Client: One glutamate stands out on my target, an MmcQ-like protein: it sits in an acidic helix and meets both CDR1 and CDR2 of my nanobody. What suits such a site?

The target: MTDRPDVPDPWIDRLDATLTAFPECYQERAWTGVRWSVRGSTVAHVFGGEDGRFRITFRAEPDELHALEHLGEPYFRAGWGANVVGMLLAEGTDWQELTELLTDSYCIQAPGALAALVERGPAEMSSDR

The starting nanobody: QLQLVESGGGLVQPGGSLRLSCEASGFTYGGDRMAWYRQAPGKQRELVAFIFSSGSARYADSVKGRFTISRDNAKNTVYLQMNSLRPEDTAIYYCAKLVYGPDGTAEWYWGKGTPVTVSS

Computed backbone of the complex, before any changes:
Amino acid sequence: MTDRPDVPDPWIDRLDATLTAFPECYQERAWTGVRWSVRGSTVAHVFGGEDGRFRITFRAEPDELHALEHLGEPYFRAGWGANVVGMLLAEGTDWQELTELLTDSYCIQAPGALAALVERGPAEMSSDR
Amino acid sequence: QLQLVESGGGLVQPGGSLRLSCEASGFTYGGDRMAWYRQAPGKQRELVAFIFSSGSARYADSVKGRFTISRDNAKNTVYLQMNSLRPEDTAIYYCAKLVYGPDGTAEWYWGKGTPVTVSS
Repeated sequence: MTDRPDVPDPWIDRLDATLTAFPECYQERAWTGVRWSVRGSTVAHVFGGEDGRFRITFRAEPDELHALEHLGEPYFRAGWGANVVGMLLAEGTDWQELTELLTDSYCIQAPGALAALVERGPAEMSSDR
Repeated sequence: QLQLVESGGGLVQPGGSLRLSCEASGFTYGGDRMAWYRQAPGKQRELVAFIFSSGSARYADSVKGRFTISRDNAKNTVYLQMNSLRPEDTAIYYCAKLVYGPDGTAEWYWGKGTPVTVSS
């Protein structure tokens, strides 16, 4: 007898603030959990698993997906898509790290014109860190 | 012109330490995500360490607790501090940087590598 826990509202609120700041990115209910989409393409999906843990799945370029999968937990390869990677969420989650990855996912899923409106981080020669 | 230049490799005894450096120059686009990979003779290139723009670091299981990735943004340089070195760490070590093109595509860009030999 296995239940999928509901994702904590504070985590959904944090994700929503990040994701809906992208052009035309919107929240919608999923079969389980919550997802964010652009023009019908899923950018991110957060949900509880049968193991009682929370996770978010998103899109990644092939080399990035391979690197994250190789690193292991909290990352894993999601089994339902060719370019889908997952991250386990916990109290210690690095939300800035996740924001970088979600920005990449948006730019993969969005039409090129919308993706072009998003800053993907500074160029190395122009980095202001 | 885009360059990733690794340095700091060499010959070291088991149990010793080395610090690798990777200086990045000439990049117009891209984030601050960088990684170290290594390739031993006859093996596939494998990820060693990964650092995000936030400074968050992730490591392959084989090096956890022994290696530390860090960066100095003022110098556009990423480092790999390698402690408690073992013969199995012998490899060519490559720096890699995530680069975004003007069309939004992302690819890893690679340095030429610096050799590390751990031997008595």

Consultant: That is target Glu100, which joins Glu64 and Asp104 in salt bridges to binder Arg33. Numbering runs sequentially along each chain, with no antibody scheme. Every structure and outcome here is computed, and nothing is measured.

Client: Is the candidate with arginine in place of Gly104 worth synthesizing for tighter binding?

Consultant: Likely so: it is predicted to bind far better. The CDR3 glycine offers only a backbone hydrogen bond to target Arg120. Arginine keeps that, rests against target Ala115 and Ala116, and hydrogen-bonds to the Ala115 backbone. The pose shifts, and binder Trp108 gains a backbone bond to target Asp63. The added reach seems to outweigh having Arg120's positive charge nearby. This mutation carries forward.

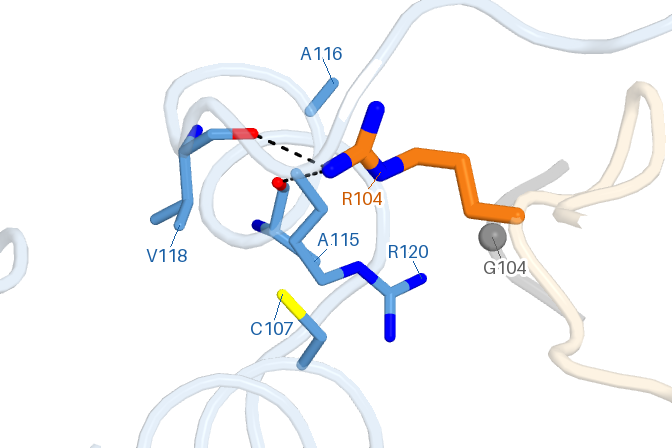
Arginine (orange) in place of Gly104 (gray), with target Ala115, Ala116 and Arg120 in blue. Here and below, any dashes link polar atoms that lie close in one sampled model; some don't hold up in repeat predictions, and the text doesn't count them.

Client: With tyrosine in place of Phe50 and arginine in place of Glu107, does it bind more tightly or loosely than the best design so far?

Consultant: More tightly, by prediction, and both stay. The CDR2 ring still lies against target Glu64, Ala67 and Leu71, and now hydrogen-bonds to Glu64. Binder Ala106 gains a backbone bond to target Glu61, while position 107 only grazes target Asp63 either way. The hydroxyl is a plausible cause, but reversing a negative charge near an acidic surface could also help.

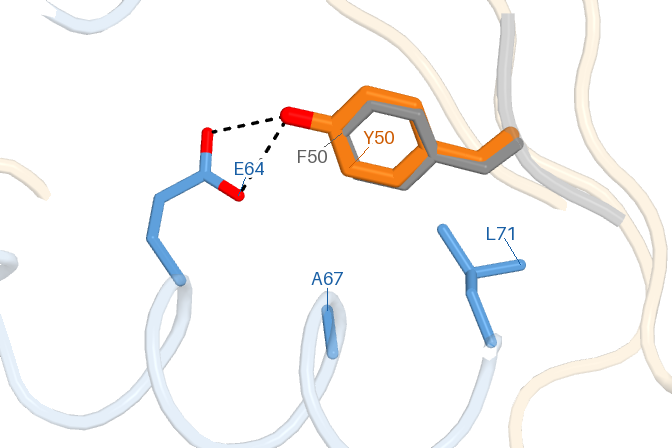
Tyrosine in place of Phe50, with target Glu64, Ala67 and Leu71.

Client: Would alanine in place of Pro102 be a step backward?

Consultant: More like standing still, the predictions say. Neither residue at this CDR3 position keeps hold of the target, which probably explains the indifference. Proline stays.

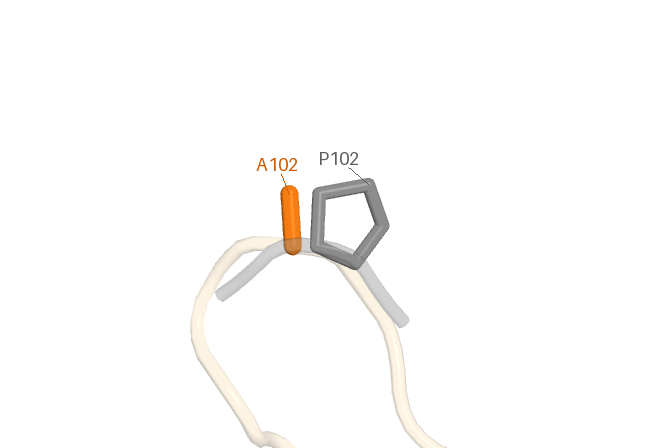
Alanine in place of Pro102, with no target residue near enough to draw.

Client: Frankly, is valine in place of Ala106 bad news?

Consultant: Yes, predicted binding suffers. Valine touches target Glu61 but lacks alanine's backbone hydrogen bond to it. Binder Asp32 also leaves target Pro122, and binder Leu98 leaves target Glu64. A branched side chain may unsettle the seating of CDR3, so alanine remains.

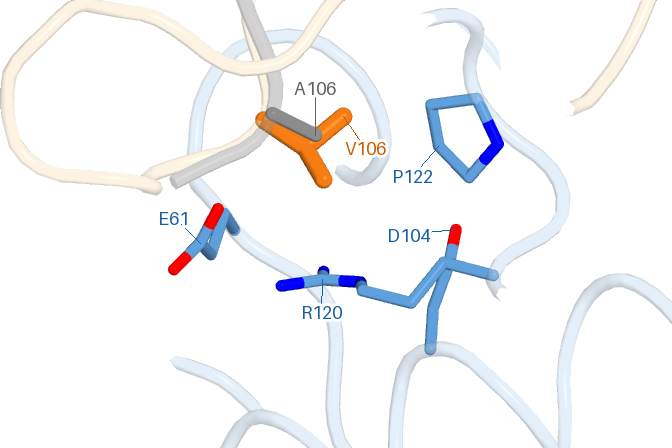
Valine in place of Ala106, with target Glu61, Asp104, Arg120 and Pro122.

Client: How does the candidate with alanine in place of Ser53 and glutamine in place of Tyr59 fare?

Consultant: It fares better in the modelling, and both CDR2 mutations are kept. Alanine gives up serine's side-chain hydrogen bond to target Glu100 but retains the backbone one. Position 59 just brushes target Leu71 before and after, and binder Arg104 settles against target Ala115. The serine hydroxyl looks dispensable, but these contacts don't clearly explain the gain or assign it to either mutation.

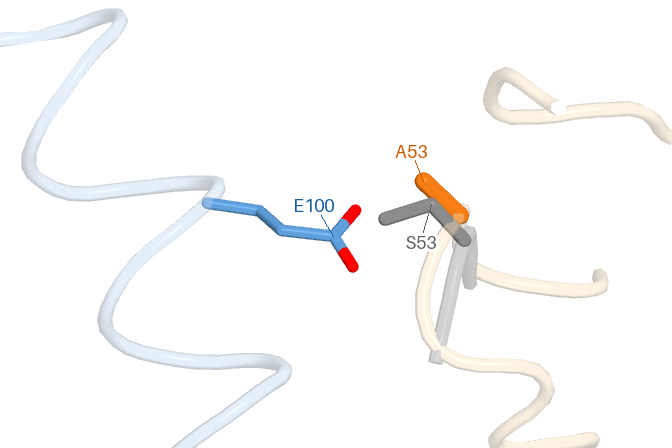
Alanine in place of Ser53, with target Glu100.

Client: Do valine in place of Phe27 and valine in place of Leu98 make the binder less effective?

Consultant: Yes, it is computed to be less effective. In CDR1, Val27 reaches target Glu124, where phenylalanine has no lasting contact. In CDR3, the shorter Val98 scarcely reaches target Glu64, which leucine rests against. Binder Arg104 gains contacts, but binder Thr105 and Ala106 lose theirs with target Glu61. This pair alone cannot apportion blame, and neither is kept.

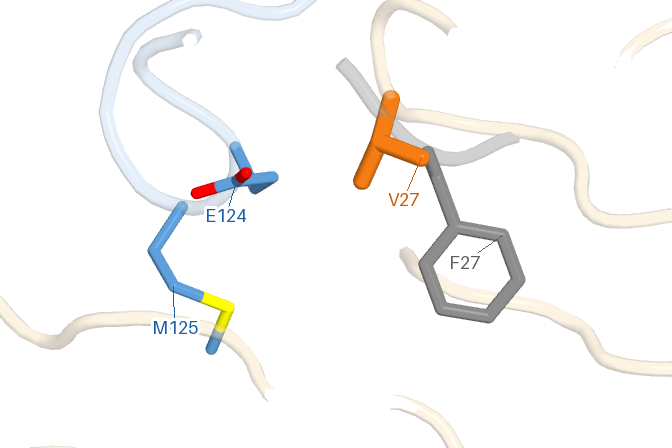
Valine in place of Phe27, with target Glu124 and Met125.

Client: Is histidine in place of Gly101, together with histidine in place of Trp108, worth making?

Consultant: No, it is expected to bind worse. His101 loses glycine's faint touch on target Glu124. His108 preserves tryptophan's contacts with target Asp63 and adds a hydrogen bond to Glu64. However, binder Arg104 loses its backbone bond to target Arg120, and binder Thr105 leaves target Glu61. The new bond apparently fails to repay disturbance elsewhere in CDR3, so both mutations are dropped.

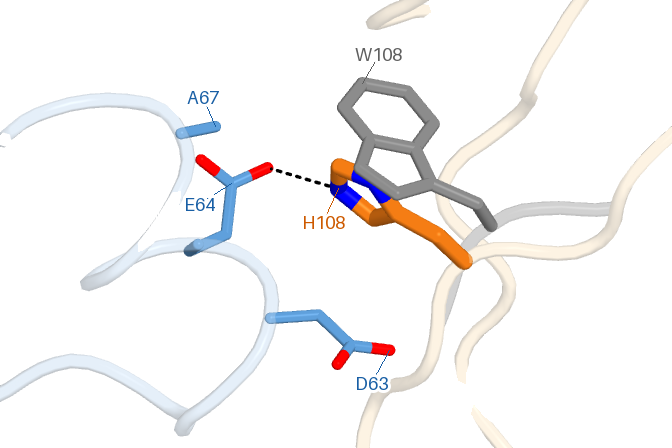
Histidine in place of Trp108, with target Asp63, Glu64 and Ala67.

Client: Is binding tighter or looser with methionine in place of Tyr100 and lysine in place of Thr105?

Consultant: Neither; it is predicted to be about the same. Tyrosine hydrogen-bonds to target Asp104 and leans on it and Arg120. Methionine instead touches target Glu124 and pairs backbone to backbone with Ala123. Lysine largely forfeits threonine's contact with target Glu61. Gains and losses may cancel, and the best design so far stands.

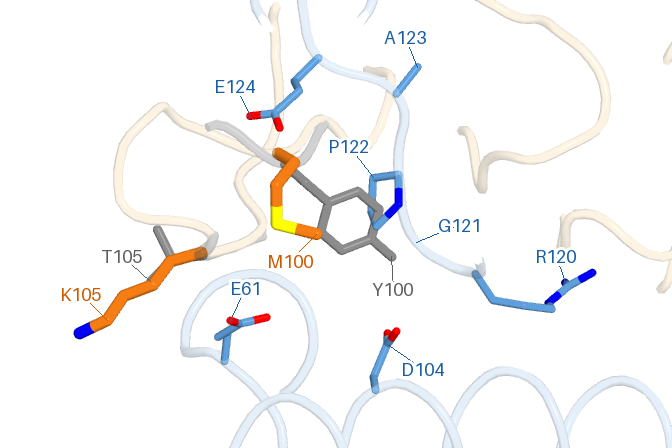
Methionine in place of Tyr100 and lysine in place of Thr105, with target Glu61, Asp104, Arg120, Ala123 and Glu124.

Client: Would threonine in place of Arg33 set the binder back?

Consultant: Yes, modelled binding worsens greatly. The CDR1 arginine bridges target Glu64, Glu100 and Asp104, whereas threonine makes no stable contact, and the pose shifts. A short, neutral side chain presumably leaves those clustered carboxylates without a countercharge. Arginine stays.

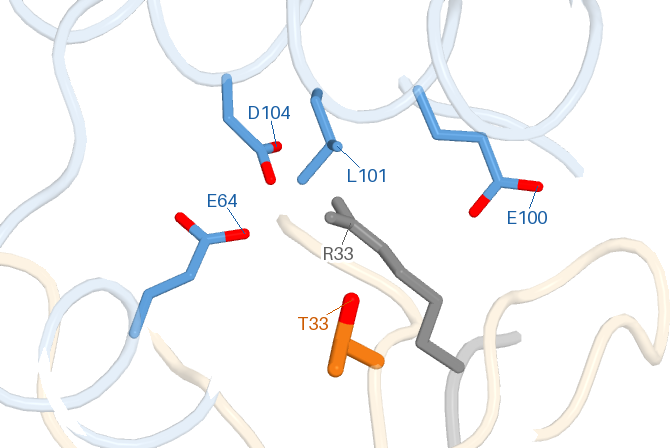
Threonine in place of Arg33, with target Glu64, Glu100 and Asp104.

Client: Is it bad news to put threonine in place of Ser54 and valine in place of Arg58?

Consultant: Yes, predicted binding suffers badly, and neither is adopted. Threonine reproduces serine's contacts with target Gln96 and Glu100. Valine still touches target Leu71 but loses arginine's contacts with Pro74 and Tyr75 and its salt bridge to Glu97. That points toward position 58, although the pair doesn't isolate it.

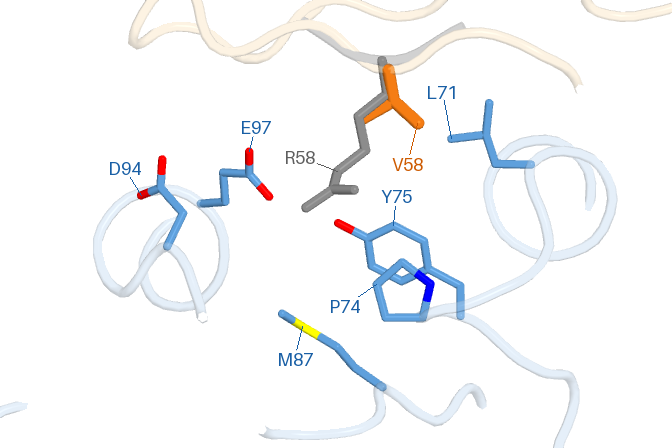
Valine in place of Arg58, with target Leu71, Pro74, Tyr75 and Glu97.

Client: Briefly, how do leucine in place of Phe52 and histidine in place of Ser54 fare?

Consultant: Far worse, by prediction. Phenylalanine covers target Glu97, Glu100 and Leu101, while leucine reaches only Glu97. Histidine gains a hydrogen bond to target Asp94 but loses the backbone bond to Glu100, and binder Ser56 loses its bond to target Glu97. Either the missing ring or the added bulk could spoil the fit of CDR2. Both are discarded.

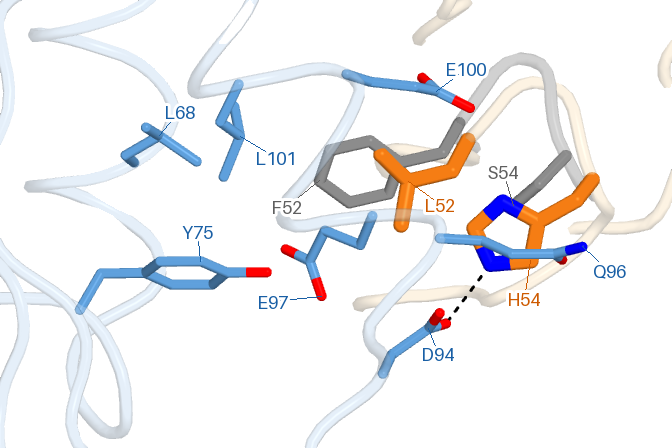
Leucine in place of Phe52 and histidine in place of Ser54, with target Asp94, Gln96, Glu97, Glu100 and Leu101.

Client: Do glutamate in place of Arg104 and histidine in place of Trp108 render it less effective?

Consultant: Yes, far less effective in the predictions. Glutamate touches target Gly112 but abandons Ala115 and the backbone bond to Arg120. Histidine stays against target Asp63, this time without the backbone bond. His108 also appears in an earlier, milder loss, so extra negative charge near an acidic target may deepen the damage, though that is unproven. Neither carries forward.

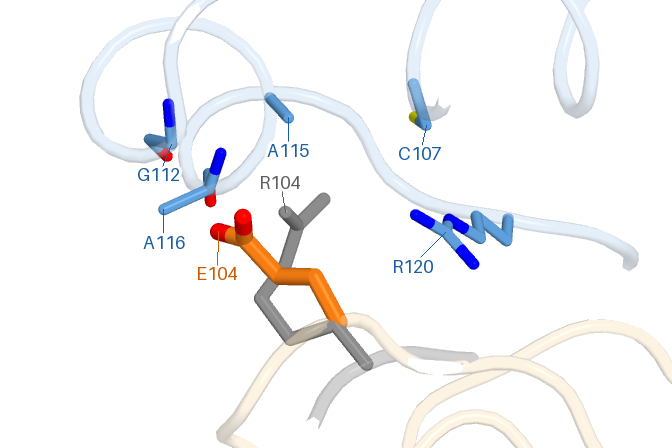
Glutamate in place of Arg104, with target Gly112, Ala115 and Arg120.

Client: Is valine in place of Leu98 worth synthesizing on its own?

Consultant: No, it is expected to bind worse, so leucine remains. Valine again falls short of firm contact with target Glu64. Binder Tyr100 loses its hydrogen bond to target Asp104, and binder Thr105 leaves target Glu61, although binder Arg104 gains contacts. Leucine's length seems to help seat CDR3, and its absence could account for the earlier result with Val27.

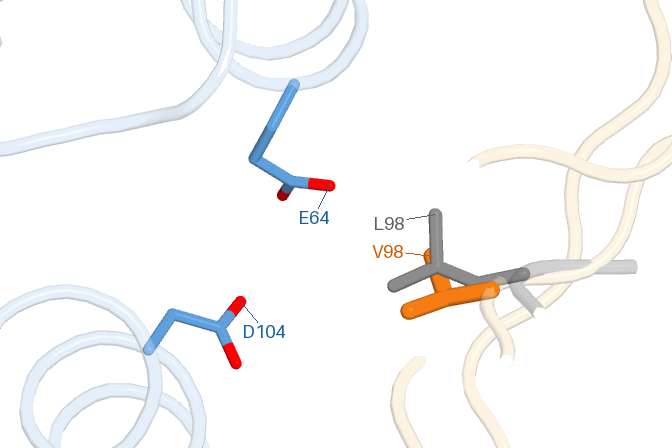
Valine in place of Leu98, with target Glu64 and Asp104.

Client: Does methionine in place of Arg58 give tighter or looser binding?

Consultant: Looser, as modelled. Methionine holds on to target Leu71 and Tyr75 but loses Pro74 and the Glu97 salt bridge. The loss is smaller than in the candidate containing Val58, suggesting that both length and charge count. Arginine supplies both and stays.

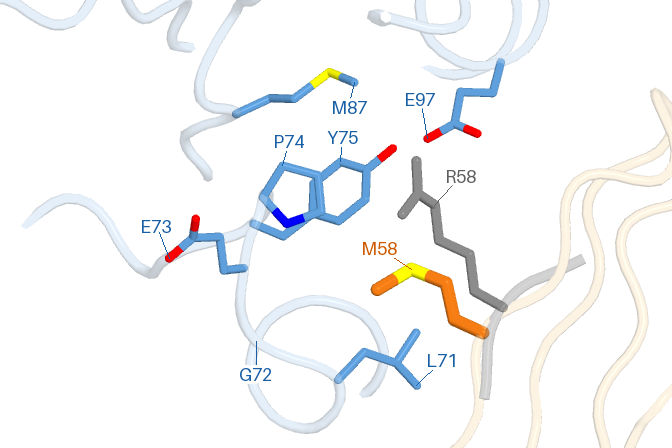
Methionine in place of Arg58, with target Leu71, Pro74, Tyr75 and Glu97.

Client: Would serine in place of Arg33, with tryptophan in place of Tyr100, be a step backward?

Consultant: Yes, predicted binding worsens. Serine loses arginine's salt bridges, and the pose shifts. Tryptophan lacks tyrosine's hydrogen bond to target Asp104 but extends onto Cys107 and Ile108. That broader contact might explain why the loss is milder than with Thr33, but serine itself may matter too. Neither is kept.

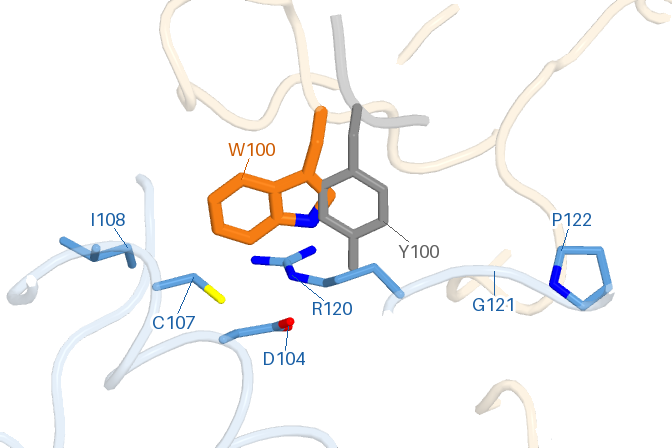
Tryptophan in place of Tyr100, with target Asp104, Cys107, Ile108 and Arg120.

Client: Which design is best overall?

Consultant: The one carrying Tyr50, Ala53, Gln59, Arg104 and Arg107. It is predicted to bind far better than the start, with a confidently modelled interface.

Its sequence: QLQLVESGGGLVQPGGSLRLSCEASGFTYGGDRMAWYRQAPGKQRELVAYIFASGSARQADSVKGRFTISRDNAKNTVYLQMNSLRPEDTAIYYCAKLVYGPDRTARWYWGKGTPVTVSS

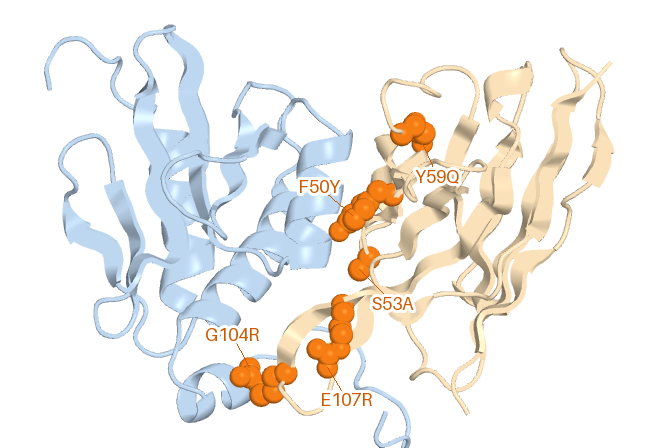
The final complex, with the target pale blue, the binder pale orange and side chains that differ from the start as orange spheres.

Client: So what does this target want from a binder?

Consultant: The predictions favor long, positive side chains: Arg33 among target Glu64, Glu100 and Asp104, and Arg58 stretching from target Leu71 and Tyr75 to Glu97. Binder Arg104, reaching target Ala115, gives the clearest single gain. They also favor aromatic rings at binder positions 50 and 52, though that evidence comes from paired mutations, along with leucine at 98 and a small residue at 106. Backbone hydrogen bonds from CDR2 to target Glu100, and from CDR3 to target Glu61, Asp63 and Arg120, look worth preserving, while binder position 102 tolerates alanine.

They disfavor neutral replacements for Arg33 or Arg58, valine at 98 or 106, and the combinations containing glutamate at 104 or histidine at 108. Across these candidates, a new contact seldom pays when it comes at the cost of established ones.